Edits to a Minibinder Against the Ribosomal Silencing Factor RsfS

The target is the ribosomal silencing factor RsfS from Desulfoluna.

Target sequence: MTQELDPRLVSIIKAVKGRKAENIKVLDVRELTSYTDVFILASARSTRQAAAIGEYIKVELKKEEISPITVDGLSEGSWVLLDYGDVIVHVFYDETRDYYDLDGLWADAVVIDHEGIE

Starting design, a 63-residue minibinder: MSEVERLVAGATRKQLKKLLRFAEETLEWIKKFPELVESFSTYRALVEEAKEMKRLAIEKLSQ

Predicted structure:
Amino acid sequence: MTQELDPRLVSIIKAVKGRKAENIKVLDVRELTSYTDVFILASARSTRQAAAIGEYIKVELKKEEISPITVDGLSEGSWVLLDYGDVIVHVFYDETRDYYDLDGLWADAVVIDHEGIE
Amino acid sequence: MSEVERLVAGATRKQLKKLLRFAEETLEWIKKFPELVESFSTYRALVEEAKEMKRLAIEKLSQ
């Protein structure tokens, strides 16, 4: 199943998992919006940890020549948003994720199984 | 043609209702957190898309 995924998405998922991000969801959003294809939601236990995970993802993906179009959300340390175009990665301080309830907003998205991806 | 126009043009009536529902949910969600439009370009773009989707989907569903 996971071996049929776009290699680019697989690389991004591996980077997200590589620094112990928590509560990871990978969402196919193409039935809900035209803005992007995939949303990745992930959490960290502190704003400093969320920033560290975001930096890790960026550095690891650059080794594969995958660079984000936009990096946002470091001003408060609550959100780190890495826009790779077809995939948008969110690393939240866990309280920020709960407060905005993005999981609820995107509840109808198709969930992509990522457990086989390490 | 915009990406929203393309998606609406190719959608079945069932798909349009789903797109419209999500656009409406997005616009209701952002009312609770208006600061997001100013803080993140991604959420500003999503809200603008939701407005366009709502308008186009309602128009097409009324045909």
């Amino acid at each position: 199943m996971t071996q049929e995924l776009d290699p680019r998405l697989v690389s991004i998922i591996k980077a997200v998992k590589g620094r112990k991000a928590e509560n990871i969801k990978v969402l196919d959003v193409r039935e809900l919006t035209s803005y992007t294809d995939v949303f990745i939601l992930a959490s960290a236990r502190s704003t400093r940890q969320a920033a560290a995970i975001g930096e890790y993802i960026k550095v690891e993906l650059k080794k594969e020549e995958i660079s984000p179009i936009t990096v946002d959300g470091l001003s408060e340390g609550s959100w780190v948003l890495l826009d790779y175009g077809d995939v948008i990665v969110h690393v939240f301080y866990d309280e920020t994720r709960d407060y905005y309830d993005l999981d609820g907003l995107w509840a109808d998205a198709v969930v992509i199984d990522h457990e086989g991806i390490e | 043609m915009s990406e929203v126009e393309r998606l609406v043009a190719g959608a079945t009536r069932k798909q349009l209702k789903k797109l419209l529902r999500f656009a409406e949910e997005t616009l209701e969600w952002i009312k609770k957190f208006p600061e997001l439009v100013e803080s993140f370009s991604t959420y500003r773009a999503l809200v603008e898309e939701a407005k366009e989707m709502k308008r186009l989907a309602i128009e097409k569903l009324s045909q």

Structures and outcomes alike are computed: each outcome reflects how a structure prediction model sees the interface, not a laboratory measurement.

1. Design 1 carries three edits to the starting design, the first parent sequence: E to N at position 3, W to F at position 29 and F to S at position 33. It ranks worse, so the parent sequence stays. In helix 2, W29 hydrogen-bonds to the backbone of the target's Y100 and lies against its L102 and L105; F29 keeps the greasy contacts but cannot form that bond. In the following loop, F33 covers the target's Y99 and Y100, while the small S33 reaches only Y100. Lost aromatic surface and the lost bond probably both matter, though the edits are not separated. Position 3, in helix 1, has only slight contact with the target's S34 either way.

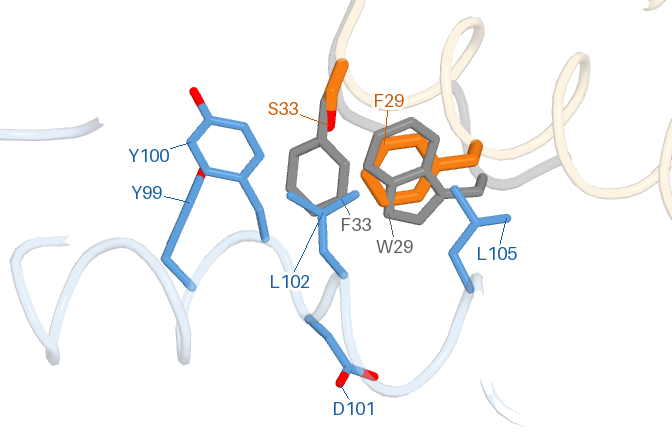
Close-up of W to F at position 29 and F to S at position 33, with the old side chains gray, the new ones orange and the target's Y99, Y100, D101, L102 and L105 blue. Throughout, dashed lines are the polar contacts of just the one model drawn; only those that persist from model to model count as bonds in the text.

2. Design 2 has a single edit, T to A at position 42. It is predicted to bind about as well as the parent sequence, which is kept. T42, in helix 4, touches the target's Y35 and L81, and A42 still touches both. The threonine's hydroxyl makes no hydrogen bond to the target here, which may be why its loss costs little.

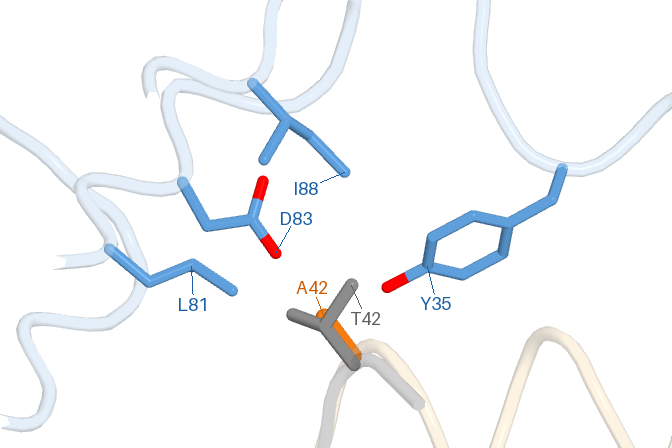
Close-up of T to A at position 42, with the target's Y35, L81, D83 and I88.

3. Design 3 combines L to F at position 19, F to R at position 22 and S to M at position 41. Together they are expected to hurt, and the parent sequence is retained. L19 and F22 both sit in helix 2 against the target's L32. F19 loses that contact and only grazes E31. R22 still lies along L32 and W106 and gains a hydrogen bond to the backbone of L105. M41, in helix 4, makes little contact, as S41 did. The loss of the greasy L19–L32 contact is a likely contributor, but no edit is isolated.

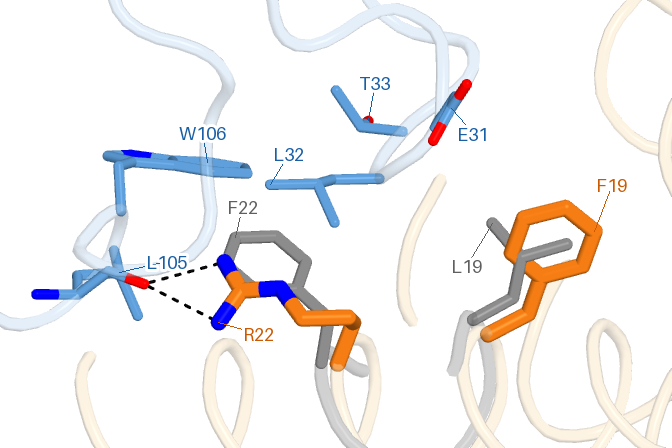
Close-up of L to F at position 19 and F to R at position 22, with the target's E31, L32, T33, L105 and W106.

4. Design 4 makes one edit, S to R at position 39. It is expected to be a stronger binder, and it becomes the new parent sequence. S39, in helix 3, has no lasting contact with the target. The longer R39 is modelled with a hydrogen bond to the target's Y100, and this added polar contact probably accounts for the gain, since nothing else was changed.

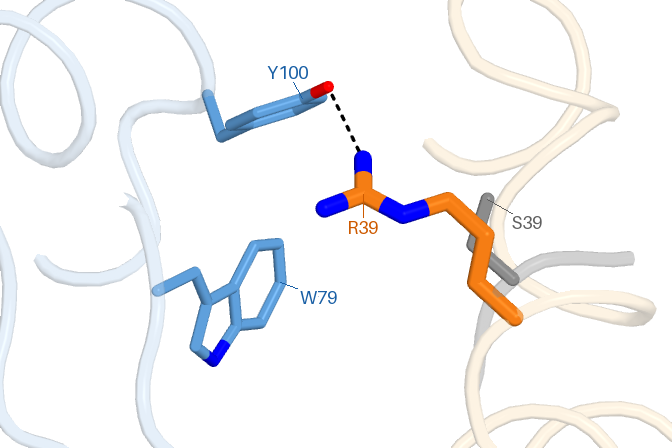
Close-up of S to R at position 39, with the target's W79 and Y100.

5. Design 5 brings E to Y at position 3, Q to D at position 15 and F to Y at position 22. It ranks worse than the parent sequence, which carries on unchanged. Y3 now rests on the target's S34, and position 15, in helix 2, touches nothing before or after. Y22 keeps L32 and W106, gives up L105, and hydrogen-bonds to D108 and its backbone. Elsewhere, E49 loses hydrogen bonds to T33 and to the backbone of S34. The contacts show both gains and losses and do not settle the cause.

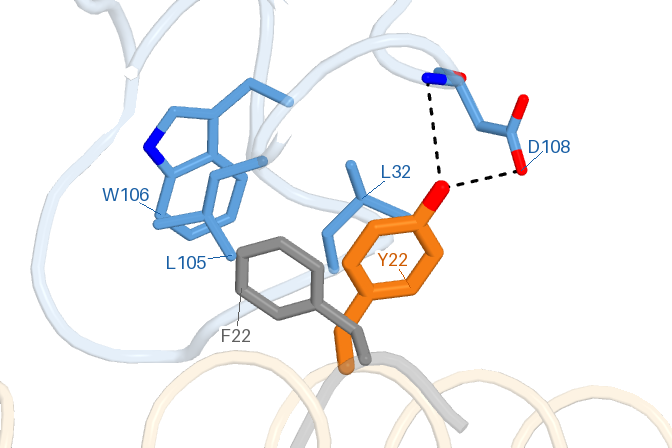
Close-up of F to Y at position 22, with the target's L32, L105, W106 and D108.

6. Design 6 tests T to I at position 26. The edit is predicted neither to improve nor to impair binding, and it is not carried forward. Position 26, in helix 2, lies at the margin, where threonine and isoleucine alike only brush the target's L105. Extra greasy bulk probably counts for little where there is so little contact.

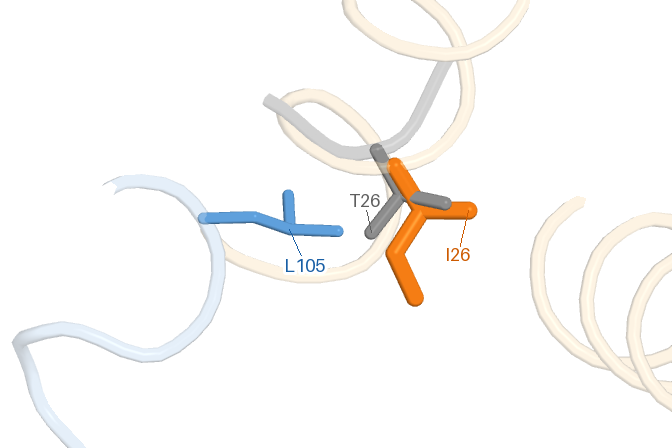
Close-up of T to I at position 26, with the target's L105.

7. Design 7 joins E to Q at position 3, L to A at position 19 and F to L at position 33. It is predicted to bind far worse, and the parent sequence stands. A19 is too short to keep the contact L19 makes with the target's L32. L33 still covers Y99 and Y100, but without an aromatic ring. Position 3 hardly changes. The lost greasy contact at position 19 may explain part of the drop; the share of each edit is unknown.

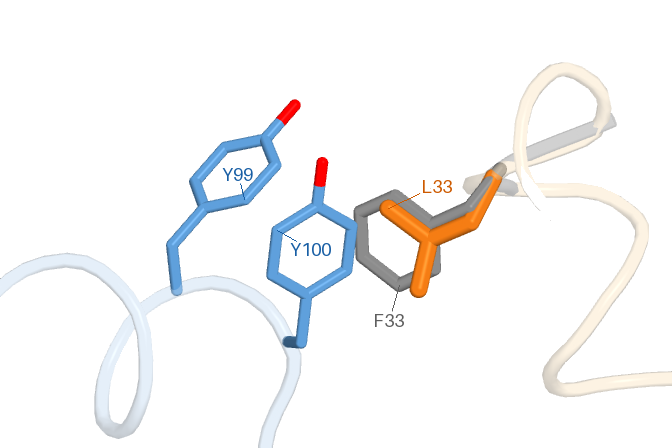
Close-up of F to L at position 33, with the target's Y99 and Y100.

8. Design 8 has F to W at position 33, R to L at position 39 and Y to Q at position 43. The set is expected to be a weaker binder, so the parent sequence remains. W33 keeps both target tyrosines and adds a hydrogen bond to Y99. L39, however, loses the bond to Y100. In helix 4, Y43 touches W79, L81 and L102 and hydrogen-bonds to H90; Q43 keeps only W79. The losses at positions 39 and 43 plausibly outweigh the gain at position 33.

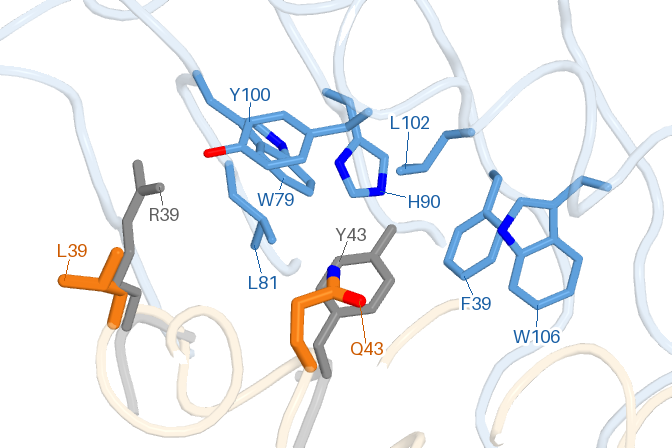
Close-up of R to L at position 39 and Y to Q at position 43, with the target's F39, W79, L81, H90, Y100, L102 and W106.

9. Design 9 isolates F to K at position 33. This one edit ranks far worse, and F33 is kept. K33 still lies against the target's Y99 and Y100, so the list of contacts alone does not explain the fall. A likely reason is that a charged, flexible chain is a poor substitute for an aromatic ring beside two tyrosines.

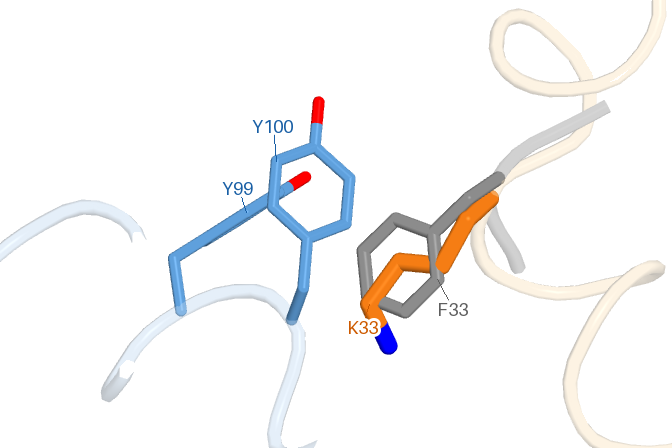
Close-up of F to K at position 33, with the target's Y99 and Y100.

10. Design 10 contains L to A at position 19, F to E at position 40, T to A at position 42 and R to Y at position 55. It is predicted to bind much worse, and none of the four is retained. F40, in the loop before helix 4, covers the target's D72, W79 and L81; E40 keeps only D72, whose charge is also negative. A19 and A42 make weaker contacts than the residues they replace, and position 55 touches nothing. Charge repulsion at D72 is a probable contributor, though not an isolated one.

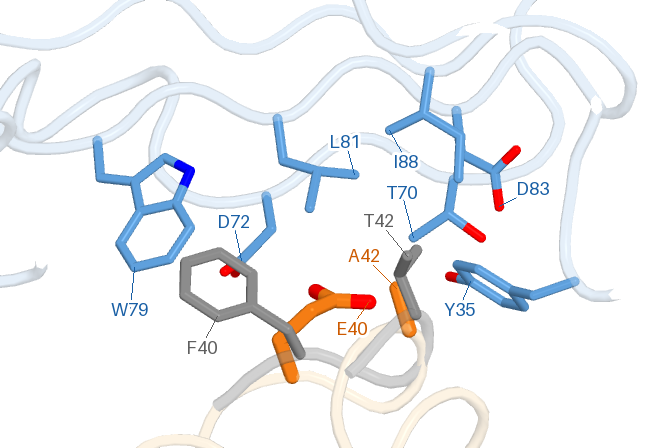
Close-up of F to E at position 40 and T to A at position 42, with the target's Y35, T70, D72, W79, L81, D83 and I88.

11. Design 11 groups R to K at position 21, E to K at position 25, F to Y at position 33 and L to V at position 36. It ranks better, and all four edits pass into the new parent sequence. E25, in helix 2, sits near the like-charged D108 of the target; K25 instead hydrogen-bonds to the backbone of G104 and L105. Y33 keeps both target tyrosines and adds a hydrogen bond to the backbone of Y99. V36, in helix 3, holds W79 and Y100 as L36 did, and K21 gains no contact. Removing the charge clash at position 25 probably helps, but the credit is shared.

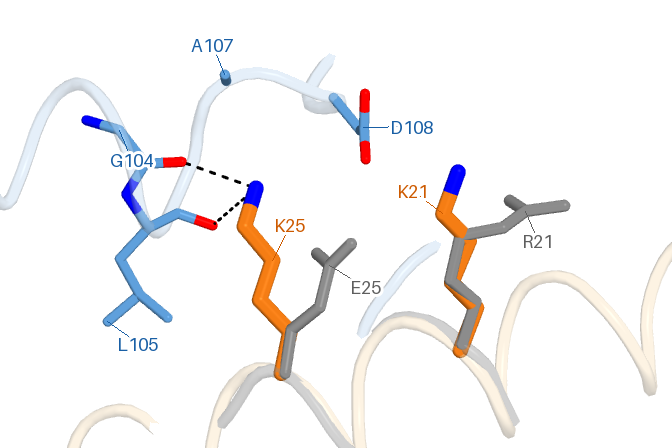
Close-up of R to K at position 21 and E to K at position 25, with the target's G104, L105, A107 and D108.

12. Design 12 takes Y to T at position 33, V to N at position 36 and E to K at position 49. Binding is predicted to be greatly impaired, and the parent sequence is unchanged. T33 loses the target's Y99. N36 gains a hydrogen bond to Y100 but gives up W79. E49, in helix 4, hydrogen-bonds to T33, S34 and the backbone of S34 and Y35; K49 keeps only a contact with Y35. The loss of E49's polar network is a likely part of the cause.

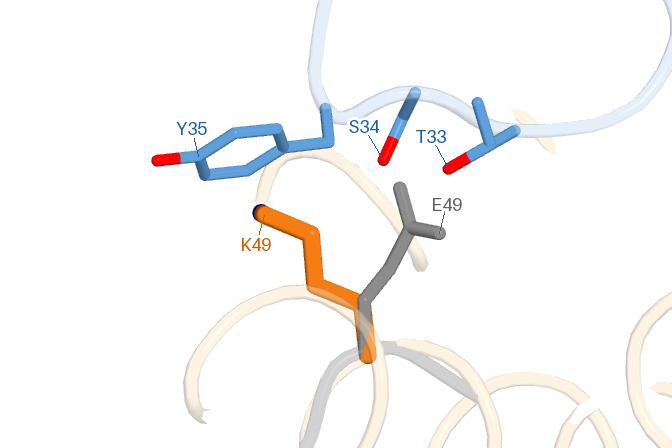
Close-up of E to K at position 49, with the target's T33, S34 and Y35.

13. Design 13 changes only V to F at position 4. It ranks about level with the parent sequence, and V4 stays. In helix 1, V4 lightly touches the target's S34, while F4 is modelled with a hydrogen bond from its own backbone to S34. That bond does not depend on the side chain, and small losses at T42 and E49 may offset it.

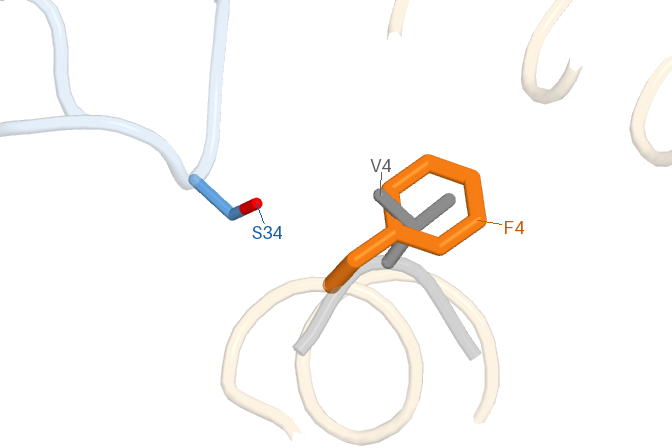
Close-up of V to F at position 4, with the target's S34.

14. Design 14 pairs W to L at position 29 with E to M at position 35, R to M at position 39 and A to L at position 45. It is expected to be a far weaker binder, and the parent sequence holds. L29 loses the hydrogen bond to the backbone of Y100 and most of the contact with L102 and L105. M35 and M39, in helix 3, lose hydrogen bonds to Y100 and S78. L45 still touches Y35. Replacing polar and aromatic partners with plain greasy chains probably costs binding here, though the shares are unknown.

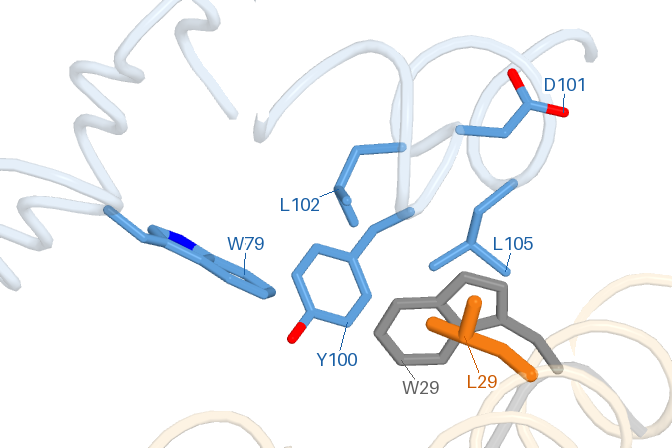
Close-up of W to L at position 29, with the target's W79, Y100, D101, L102 and L105.

15. Design 15 holds F to Q at position 22, S to P at position 41 and M to R at position 53. It is predicted to bind better, and it becomes the parent sequence. Q22 keeps L32 and W106 and hydrogen-bonds to the backbone of L105. P41 touches the target as little as S41 did. M53, in helix 4, makes no contact, whereas R53 hydrogen-bonds to T33 and the backbone of L32. These new polar contacts plausibly help, but the edits are not separated.

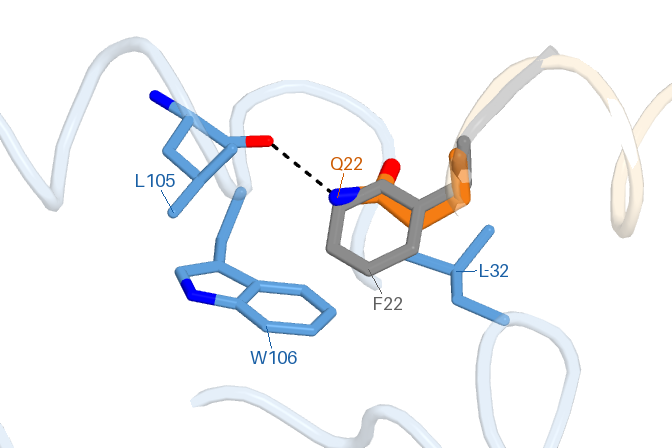
Close-up of F to Q at position 22, with the target's L32, L105 and W106.

16. Design 16 includes K to L at position 25, R to K at position 39, F to Y at position 40 and E to Y at position 49. It ranks far worse, leaving the parent sequence in place. K39 forms a salt bridge with the target's E76, and Y40 adds a hydrogen bond to the backbone of W79. Against this, L25 loses a salt bridge with D108 and hydrogen bonds to the backbone of G104 and L105, and Y49 loses its bonds to T33 and S34. The lost charged and polar contacts probably outweigh the new ones.

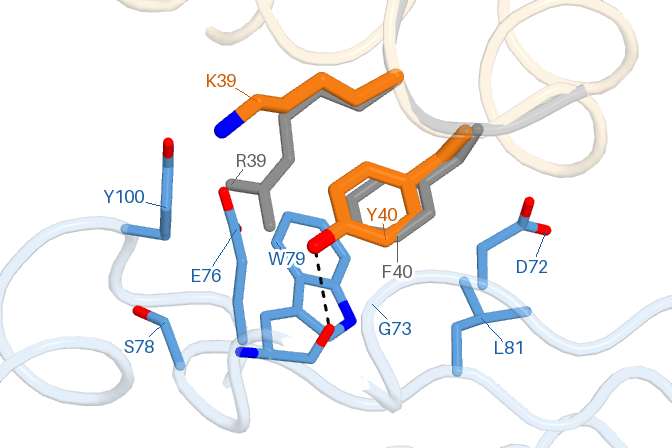
Close-up of R to K at position 39 and F to Y at position 40, with the target's D72, G73, E76, S78, W79, L81 and Y100.

17. Design 17 merges L to Y at position 7, V to R at position 36, Y to S at position 43 and L to W at position 46. It is predicted to bind far worse, and the parent sequence is not replaced. Y7, in helix 1, gains hydrogen bonds to the backbone of R30, L32 and T33. R36 loses Y100, and S43 loses every contact Y43 made, including the hydrogen bond to H90. W46 trades W106 for W79, H90 and L102. The loss of the aromatic ring at position 43 is a likely contributor among four edits.

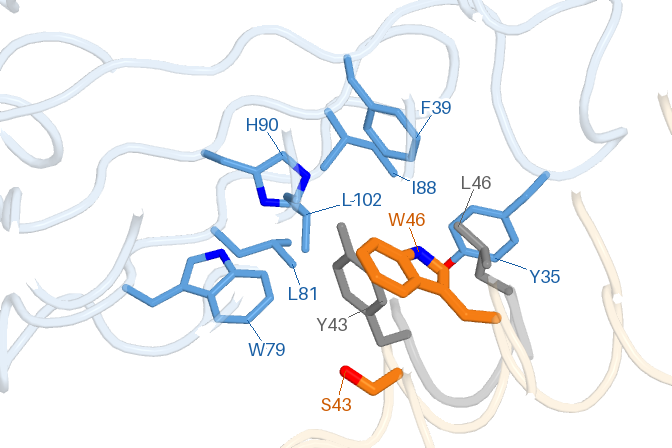
Close-up of Y to S at position 43 and L to W at position 46, with the target's Y35, F39, W79, L81, I88, H90 and L102.

The best design overall is design 15, predicted to bind far better than the starting design.

Final sequence: MSEVERLVAGATRKQLKKLLKQAEKTLEWIKKYPEVVERFPTYRALVEEAKERKRLAIEKLSQ

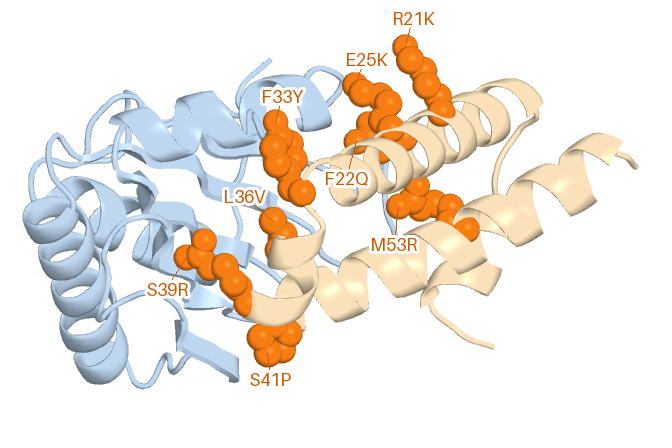
The whole final complex, with the target pale blue, the binder pale orange and the side chains that differ from the start as orange spheres.

What this target wants from a binder, as far as the predictions favor anything, is an aromatic and greasy core edged with well-placed polar groups. Position 33 favors an aromatic ring beside the target's Y99 and Y100: lysine alone is very costly there, and tyrosine appears in a better design. W29, F40 and Y43 cover W79, L81, L102 and L105 between them, and every set of edits that replaces one of them ranks worse. L19 against L32 and a small greasy residue at position 36 also look worth keeping, though neither was tested alone.

Around this core, K25 suits the acidic D108 and the nearby backbone, E49 suits T33 and S34, and R53 adds contacts at T33 and L32. Arginine at position 39 is the one gain from a single edit, although its modelled partner shifts between designs. Position 22 is less clear: glutamine appears in a better design, while arginine, with much the same contacts, appears in a worse one. Positions 4 and 26 tolerate the single edits tried, as did position 42 in the starting design.

The predictions advise against negative charge near D72 or D108, lysine at position 33, and trading E49 or K25 for residues that lose their polar contacts. They also suggest that a new hydrogen bond seldom makes up for a lost core contact.